# Side-chain substitutions in a minibinder against Artemin

The starting design was a 76-residue helical minibinder that sat against strands and neighbouring loops of Artemin, a neurotrophic factor of jawed vertebrates.

Target sequence: RRPQRYNDSRGCRLRTLRVKVHDLGLGYNSDEIVLFKYCSGACQRSRTNYDLTLTSLLKYKVIPHGEKVSGHPCCRPTRYEPVSFMDNQNTWQTVEKLSAAECSCI

Starting design: GLSEAEAERRQRRIVAYYKRRLREEFGGDVAEEVALLDKFLEGYKKPPDALDVEHFRERLRRLARRLAAQVRRRRQ

In silico complex, binder last:
């Protein structure tokens, strides 16, 4: 199948999860539950002449096999936002760039 | 969805409720804790989810319960 680029609601998008601060893995001591936003979903394979050429050059080892090249779009954050909460010492904590704010296939 | 003004009005009511509960249980010995509830509201209004009043209610309830427990311990 040769997929076209689609505006698919099941594609790459922003999702929200309620998580315990303890589960963030950042070492904060807090009983709070916060919203963590992340990117998930499928990305269509890019079929530009660049992508086709790159695939060919990798296949025939014109580009060295140790070279790190990006070959397939992934659903990733393109913008981040902070998450704030009160820790158990009653200090207001703000963690910069903790949640995704926008998602795209890049 | 709620407007930003409607969400803030509900949040202020929830804060007022928990301030009253702390004052009813402990009297004037909770000025710092009451101020922390205000600080929570100010901080919460900055996150992108300020319109999720039920999430705010749950977070504030948990905070207020923890503060009450701290006051009870210091009164022993």
């Amino acid at each position: 199948r040769r997929p076209q680029r689609y505006n698919d609601s099941r594609g790459c998008r922003l999702r929200t999860l309620r998580v315990k601060v303890h589960d963030l893995g950042l070492g904060y001591n807090s009983d709070e539950i916060v919203l963590f936003k992340y990117c998930s979903g499928a990305c269509q394979r890019s079929r530009t002449n660049y992508d086709l050429t790159l695939t060919s050059l990798l296949k025939y080892k014109v580009i060295p096999h140790g070279e790190k090249v990006s070959g397939h779009p992934c659903c990733r954050p393109t913008r981040y936002e902070p998450v704030s909460f009160m820790d158990n010492q009653n200090t207001w904590q703000t963690v910069e760039k903790l949640s995704a704010a926008e998602c795209s296939c890049i | 969805g709620l407007s930003e003004a409607e969400a803030e009005r509900r949040q202020r009511r929830i804060v007022a409720y928990y301030k009253r509960r702390l004052r009813e249980e402990f009297g004037g010995d909770v000025a710092e804790e009451v101020a922390l509830l205000d600080k929570f509201l100010e901080g919460y209004k900055k996150p992108p989810d300020a319109l999720d009043v039920e999430h705010f209610r749950e977070r504030l309830r948990r905070l207020a319960r923890r503060l009450a427990a701290q006051v009870r311990r210091r009164r022993q």

From binder helix 2, L36 rested on target M86 and N90, and F40 on target W92. In the following loop, P48 and D49 reached target E81 and L35. Helix 3 combined packing by H55, R62 and L63 with polar contacts from R59, R62, R66 and Q70.

All structures and effects on binding described here were computed, not measured. Each mutant was built on and compared with the template, meaning the best design up to that point, and its substitutions were kept only if they improved on it.

## 1. D49A+D52E

Binder D49 lay against target L35, which D52 only grazed. As a variant of the template, D49A+D52E was predicted to be a weaker binder. A49 had no lasting contact, while E52 remained marginal. Elsewhere, binder P48 shifted from target E81 to P82, E58 gained a salt bridge to target R18, and Q70 lost its hydrogen bond to target N90. Lost packing at 49 may have contributed, though neither substitution was tested alone.

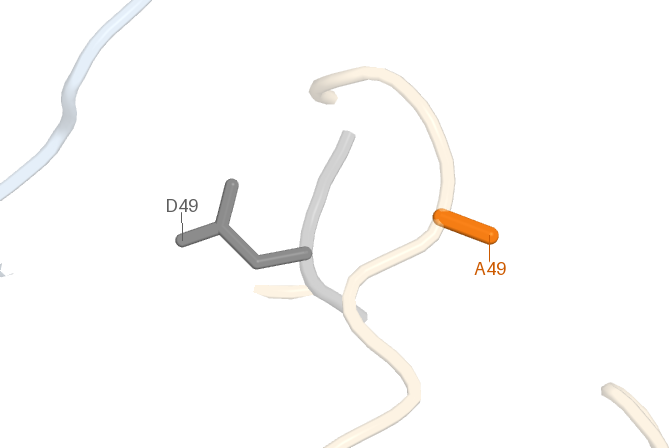
D49A with the old binder laid onto the new pose, the old side chain gray and the new orange; target residues, blue in other close-ups, are too distant to appear. In every panel, a dashed line is a polar contact in that particular model; the text goes by what most predictions agree on, which may be fewer bonds.

## 2. G43F

Binder G43, in helix 2, hardly reached target W92. With G43F, predicted binding stayed about where it was. The new ring did pack against W92, but that contact apparently brought no net benefit.

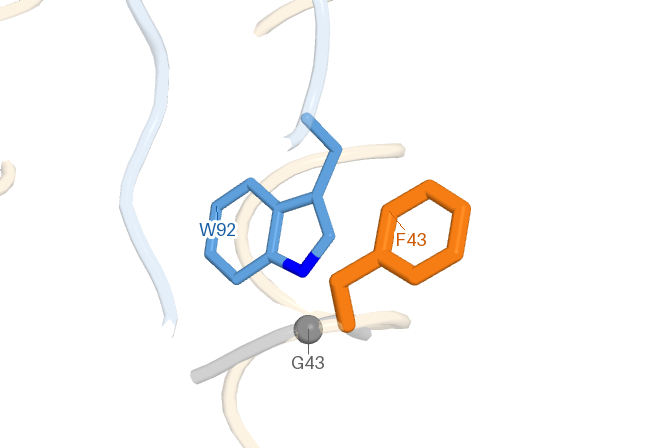
G43F beside target W92.

## 3. L63F+R75Q

Binder L63 rested on target M86, while R75, near the end of helix 3, had no stable contact. In the predictions, L63F+R75Q made the binder superior to the template, and both substitutions were carried forward.

F63 stayed on M86 and Q75 remained off the interface. Binder K39 gained a hydrogen bond to the target N90 backbone and F40 reached target E32, while D49 left target L35 and R66 lost its hydrogen bonds to target N88. An aromatic ring may fit the flexible methionine better than leucine does, although its effect was not separated from that of R75Q.

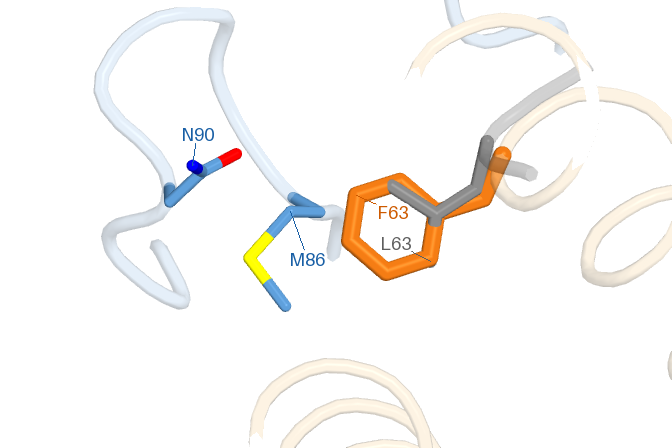
L63F with target M86 and N90.

## 4. L36V+D49N

In this template, binder L36 touched target N90, and D49 formed a salt bridge with target K37 while lying near the like-charged target E81. Computed affinity following L36V+D49N turned out much lower. V36 still touched N90, whereas N49 only brushed target S84 and W92. Losing the salt bridge may have outweighed any relief of repulsion, and valine is also less suited to a helix than leucine.

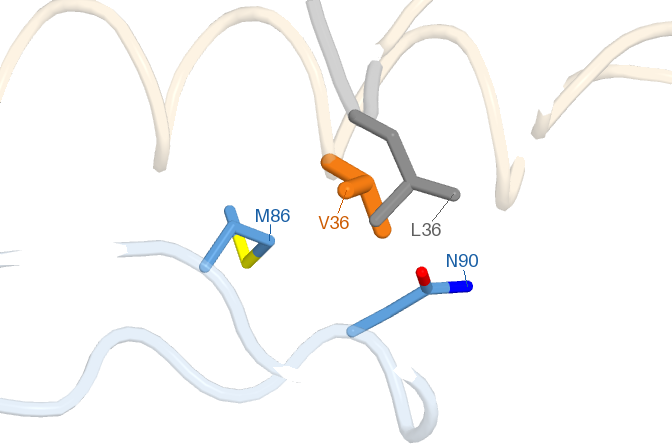
L36V with target M86 and N90.

## 5. K39I

Binder K39 lay against target M86 and hydrogen-bonded to the target N90 backbone. The K39I substitution decreased predicted affinity. I39 made only glancing contact with target M86 and W92. Lysine probably suited this site because its long chain can pack while its amine reaches a backbone carbonyl, a combination isoleucine cannot offer.

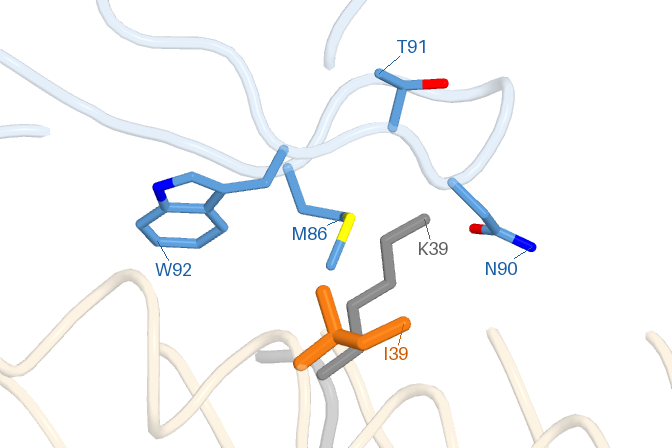
K39I with target M86, N90, T91 and W92.

## 6. G43P+R59E

Binder G43 skimmed target W92, while R59 formed a salt bridge with target E32 and a hydrogen bond to the target S84 backbone. G43P+R59E was modelled as a far weaker binder than the template. It could not be placed reliably on Artemin, so its contacts were unknown. Glutamate could repel E32 and proline could disrupt helix 2, and either might account for the loss.

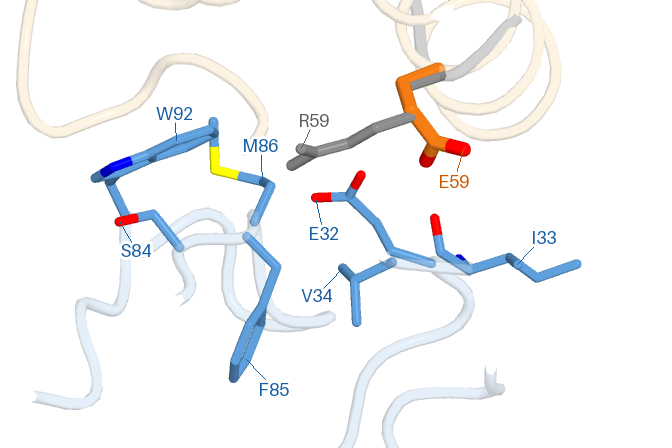
R59E, with the mutant laid onto the earlier design's pose, near target residues including E32 and S84.

## 7. G43W

This mutant put tryptophan in place of binder G43, at the edge of contact with target W92. Predicted binding went down sharply. W43 packed against target M86 and W92, and binder R66 regained its contacts with target N88, but K39 lost its hold on target M86 and N90. Since phenylalanine had been tolerated in the starting design, the larger ring may have been costly because it displaced K39 contacts that had formed since.

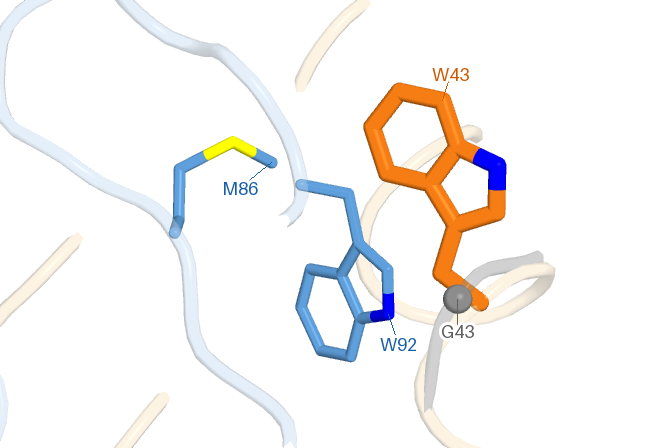
G43W with target M86 and W92.

## 8. L36Y+R59H

Binder L36 leaned on target N90, and R59 linked target E32 and the S84 backbone. For binding Artemin, L36Y+R59H was expected to be far inferior to the template. No dependable bound arrangement emerged. Histidine, shorter than arginine and mostly neutral, probably could not maintain that link, though the bulk of Y36 may also have mattered.

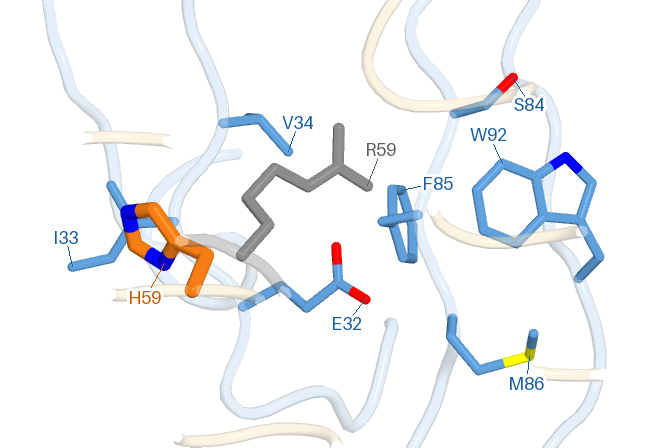
R59H among target residues including E32, S84 and M86.

## 9. R59I

Here binder R59, the partner of target E32 and S84, was replaced on its own. Modelled affinity after R59I came out much lower. The mutant had no trustworthy placement on the target. This isolated the importance of position 59 and suggested that arginine's reach, charge and hydrogen-bond donors were needed, consistent with the glutamate and histidine mutants.

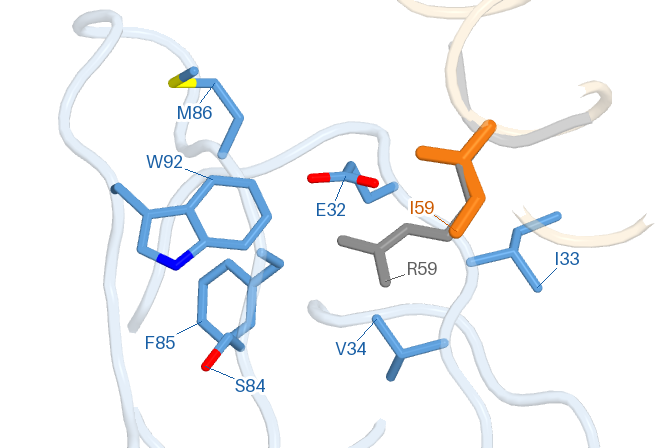
R59I, with the mutant laid onto the earlier design's pose, near target E32, V34 and S84.

## 10. F40Y

Binder F40 nestled against target E32, M86 and W92. The F40Y substitution increased predicted affinity, and this mutant became the template. Y40 kept all of that packing and added a hydrogen bond to E32. The hydroxyl likely explained the gain, as it suits a site where a carboxylate borders a hydrophobic patch.

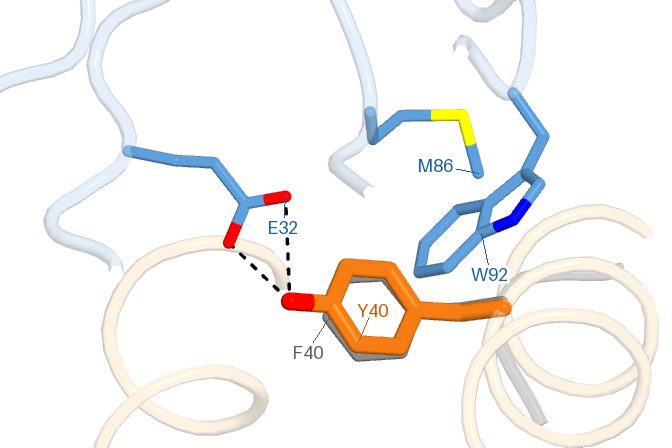
F40Y with target E32, M86 and W92.

## 11. Y40Q+F63Y

Binder Y40 hydrogen-bonded to target E32 and covered target M86 and W92, with F63 also resting on M86. Y40Q+F63Y was computed to be a much weaker binder than the template. Its position on Artemin was uncertain. Glutamine probably gave up the aromatic packing, and a hydroxyl at 63 may have been hard to accommodate, but the two effects could not be separated.

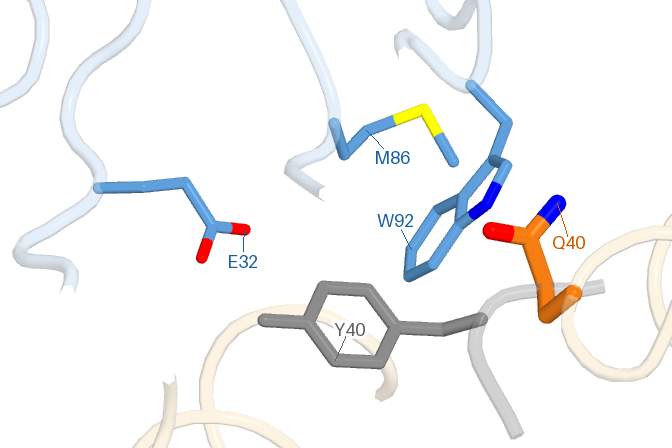
Y40Q with target E32, M86 and W92.

## 12. Q70R

Binder Q70, late in helix 3, by now only grazed target N90. With Q70R, computed binding essentially stayed put, so the template kept glutamine. R70 was just as marginal, suggesting that this position contributed little.

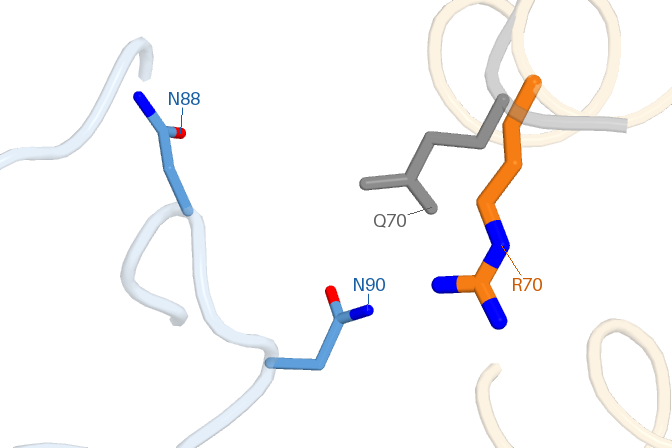
Q70R with target N88 and N90.

## 13. E58W

Binder E58 formed a salt bridge with target R18. In terms of predicted binding, E58W left the binder roughly on par with the template, and it was not retained. W58 packed against target R18 and I33, while binder R62 lost its hydrogen bond to the target D31 backbone. The added packing may have offset the lost polar contacts.

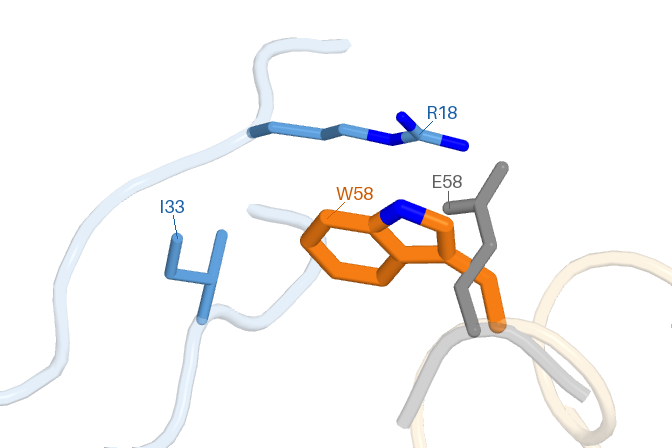
E58W with target R18 and I33.

## 14. Y40H+P48A

Binder Y40 engaged target E32, M86 and W92, and P48 sat against target E81 and P82. Predicted affinity following Y40H+P48A turned out far lower. H40 kept the same partners, including the hydrogen bond to E32, but A48 touched only E81. Binder K39 lost its bond to target N90 and E58 its salt bridge to target R18, while D49 returned to target L35. A smaller ring, a looser loop or both may have unsettled the interface.

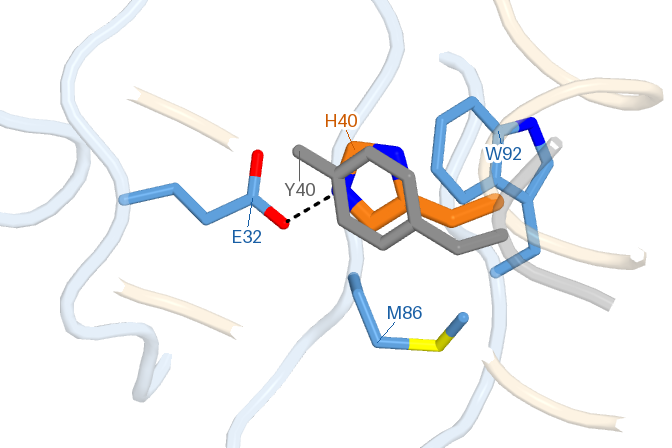
Y40H with target E32, M86 and W92.

## 15. Y40I+R66H

Binder Y40 occupied the target's E32, M86 and W92 patch, while R66 hydrogen-bonded to target N90 and the D87 backbone. Together, Y40I+R66H greatly decreased modelled affinity. No reliable complex was obtained. Isoleucine lacks tyrosine's ring and hydroxyl, and histidine lacks arginine's reach, so both helices may have lost their grip.

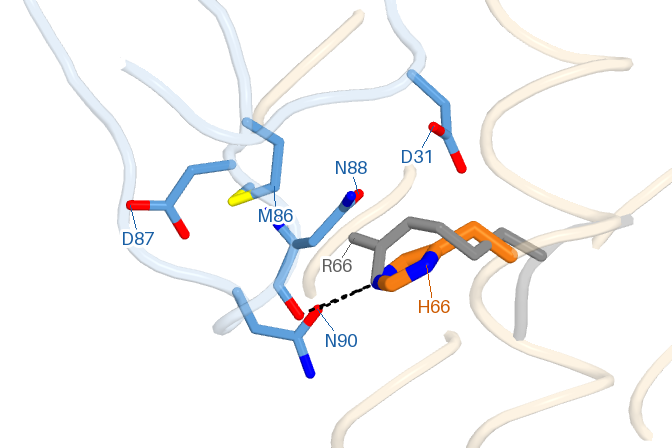
R66H near target residues including D87, N88 and N90.

## 16. Y44W+H55Y

Binder Y44 lightly brushed target W92, and H55 packed against target V34 and L35. Y44W+H55Y was predicted to be a stronger binder and became the template. W44 remained peripheral, while Y55 lay against L35 and hydrogen-bonded to its backbone. The backbone of binder G43 also gained a hydrogen bond to target W92. Tyrosine may have satisfied an exposed backbone group on the target strand, but W44 could have helped indirectly, so the credit stayed with the pair.

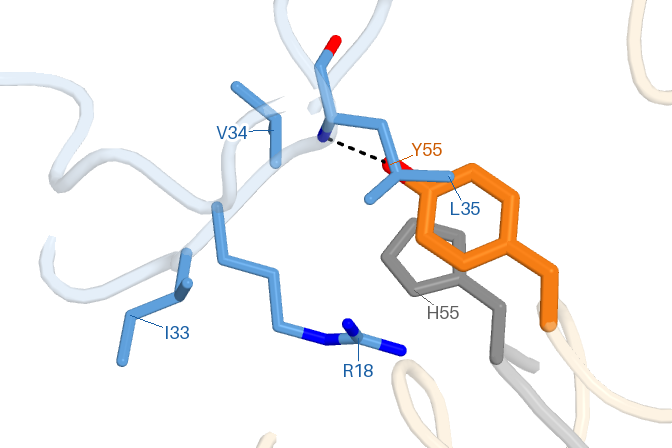
H55Y with target R18, I33, V34 and L35.

## 17. Y40H+P48R

Binder Y40 still contacted target E32, M86 and W92, and P48 target E81 and P82. With Y40H+P48R, expected binding dropped steeply. H40 kept its hydrogen bond to E32 but left M86, and R48 found no lasting partner. Binder Y55 gained packing on target V34, while R62 lost its bond to target D31. Hydrogen bonding to E32 was apparently not sufficient, although both Y40H mutants also removed P48, leaving the cause unresolved.

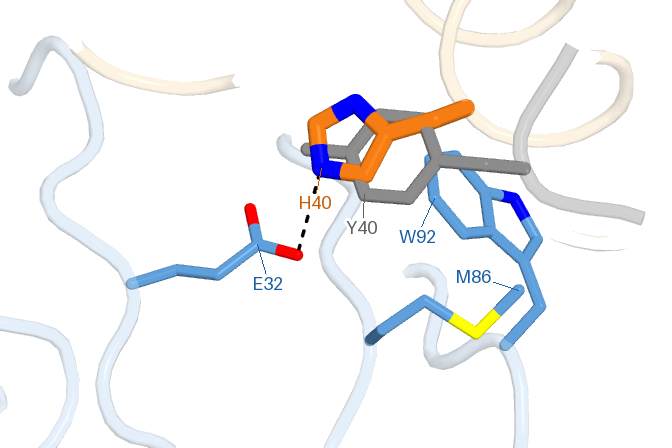
Y40H beside target E32, M86 and W92.

## 18. R59Y+R66Y

Binder R59 held target E32 and S84, and R66 now hydrogen-bonded to target N88 and N90. In the calculations, R59Y+R66Y made the binder far inferior to the template. It could not be positioned with any certainty. Losing R59 may have been enough, as in the R59I mutant, so the effect of R66Y remained unknown.

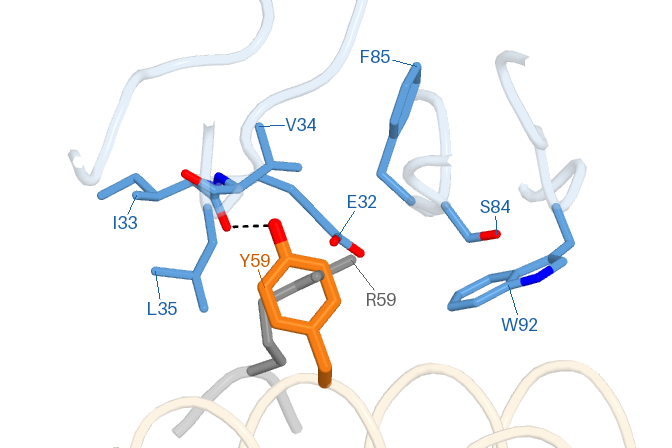
R59Y among target residues including E32, S84 and W92.

## The final design and what Artemin wants from a binder

The best design was mutant 16, which carried F40Y+Y44W+H55Y+L63F+R75Q. It was predicted to bind far better than the starting design, with a confidently modelled interface.

Final design: GLSEAEAERRQRRIVAYYKRRLREEFGGDVAEEVALLDKYLEGWKKPPDALDVEYFRERLRRFARRLAAQVRRRQQ

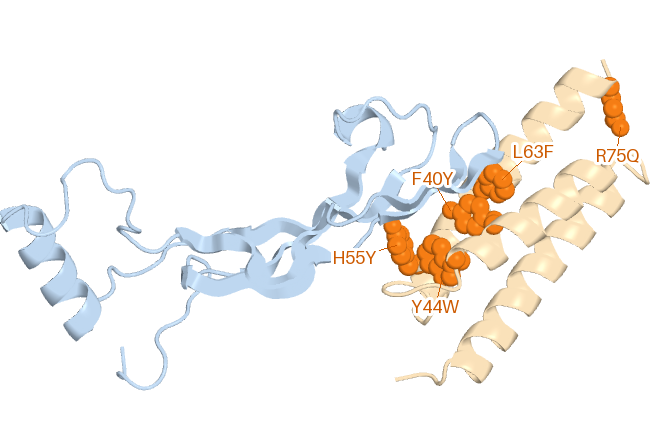
The whole final complex, with the target pale blue, the binder pale orange and side chains that differ from the start as orange spheres.

The predictions favored aromatic packing around target M86 and W92, bordered by polar contacts. The clearest preferences, each supported by a single substitution, were binder R59 for target E32 and the S84 backbone, Y40 for packing while bonding to E32, and K39 for spanning target M86 and the N90 backbone.

Paired substitutions gave less direct support to binder F63 on target M86, Y55 along target L35, P48 against target E81 and P82, and a long hydrogen-bond donor at 66 near target N88 and N90. Binder L36, E58 and the untested R62 completed the interface.

The predictions argued against replacing R59, or putting isoleucine at 39 or tryptophan at 43. Every mutant that replaced Y40, L36 or D49 also fared worse, though always alongside another substitution. Extra packing alone, as with G43F and E58W, brought no predicted gain. The favored side chains tended to combine packing with a hydrogen bond while leaving the central contacts intact.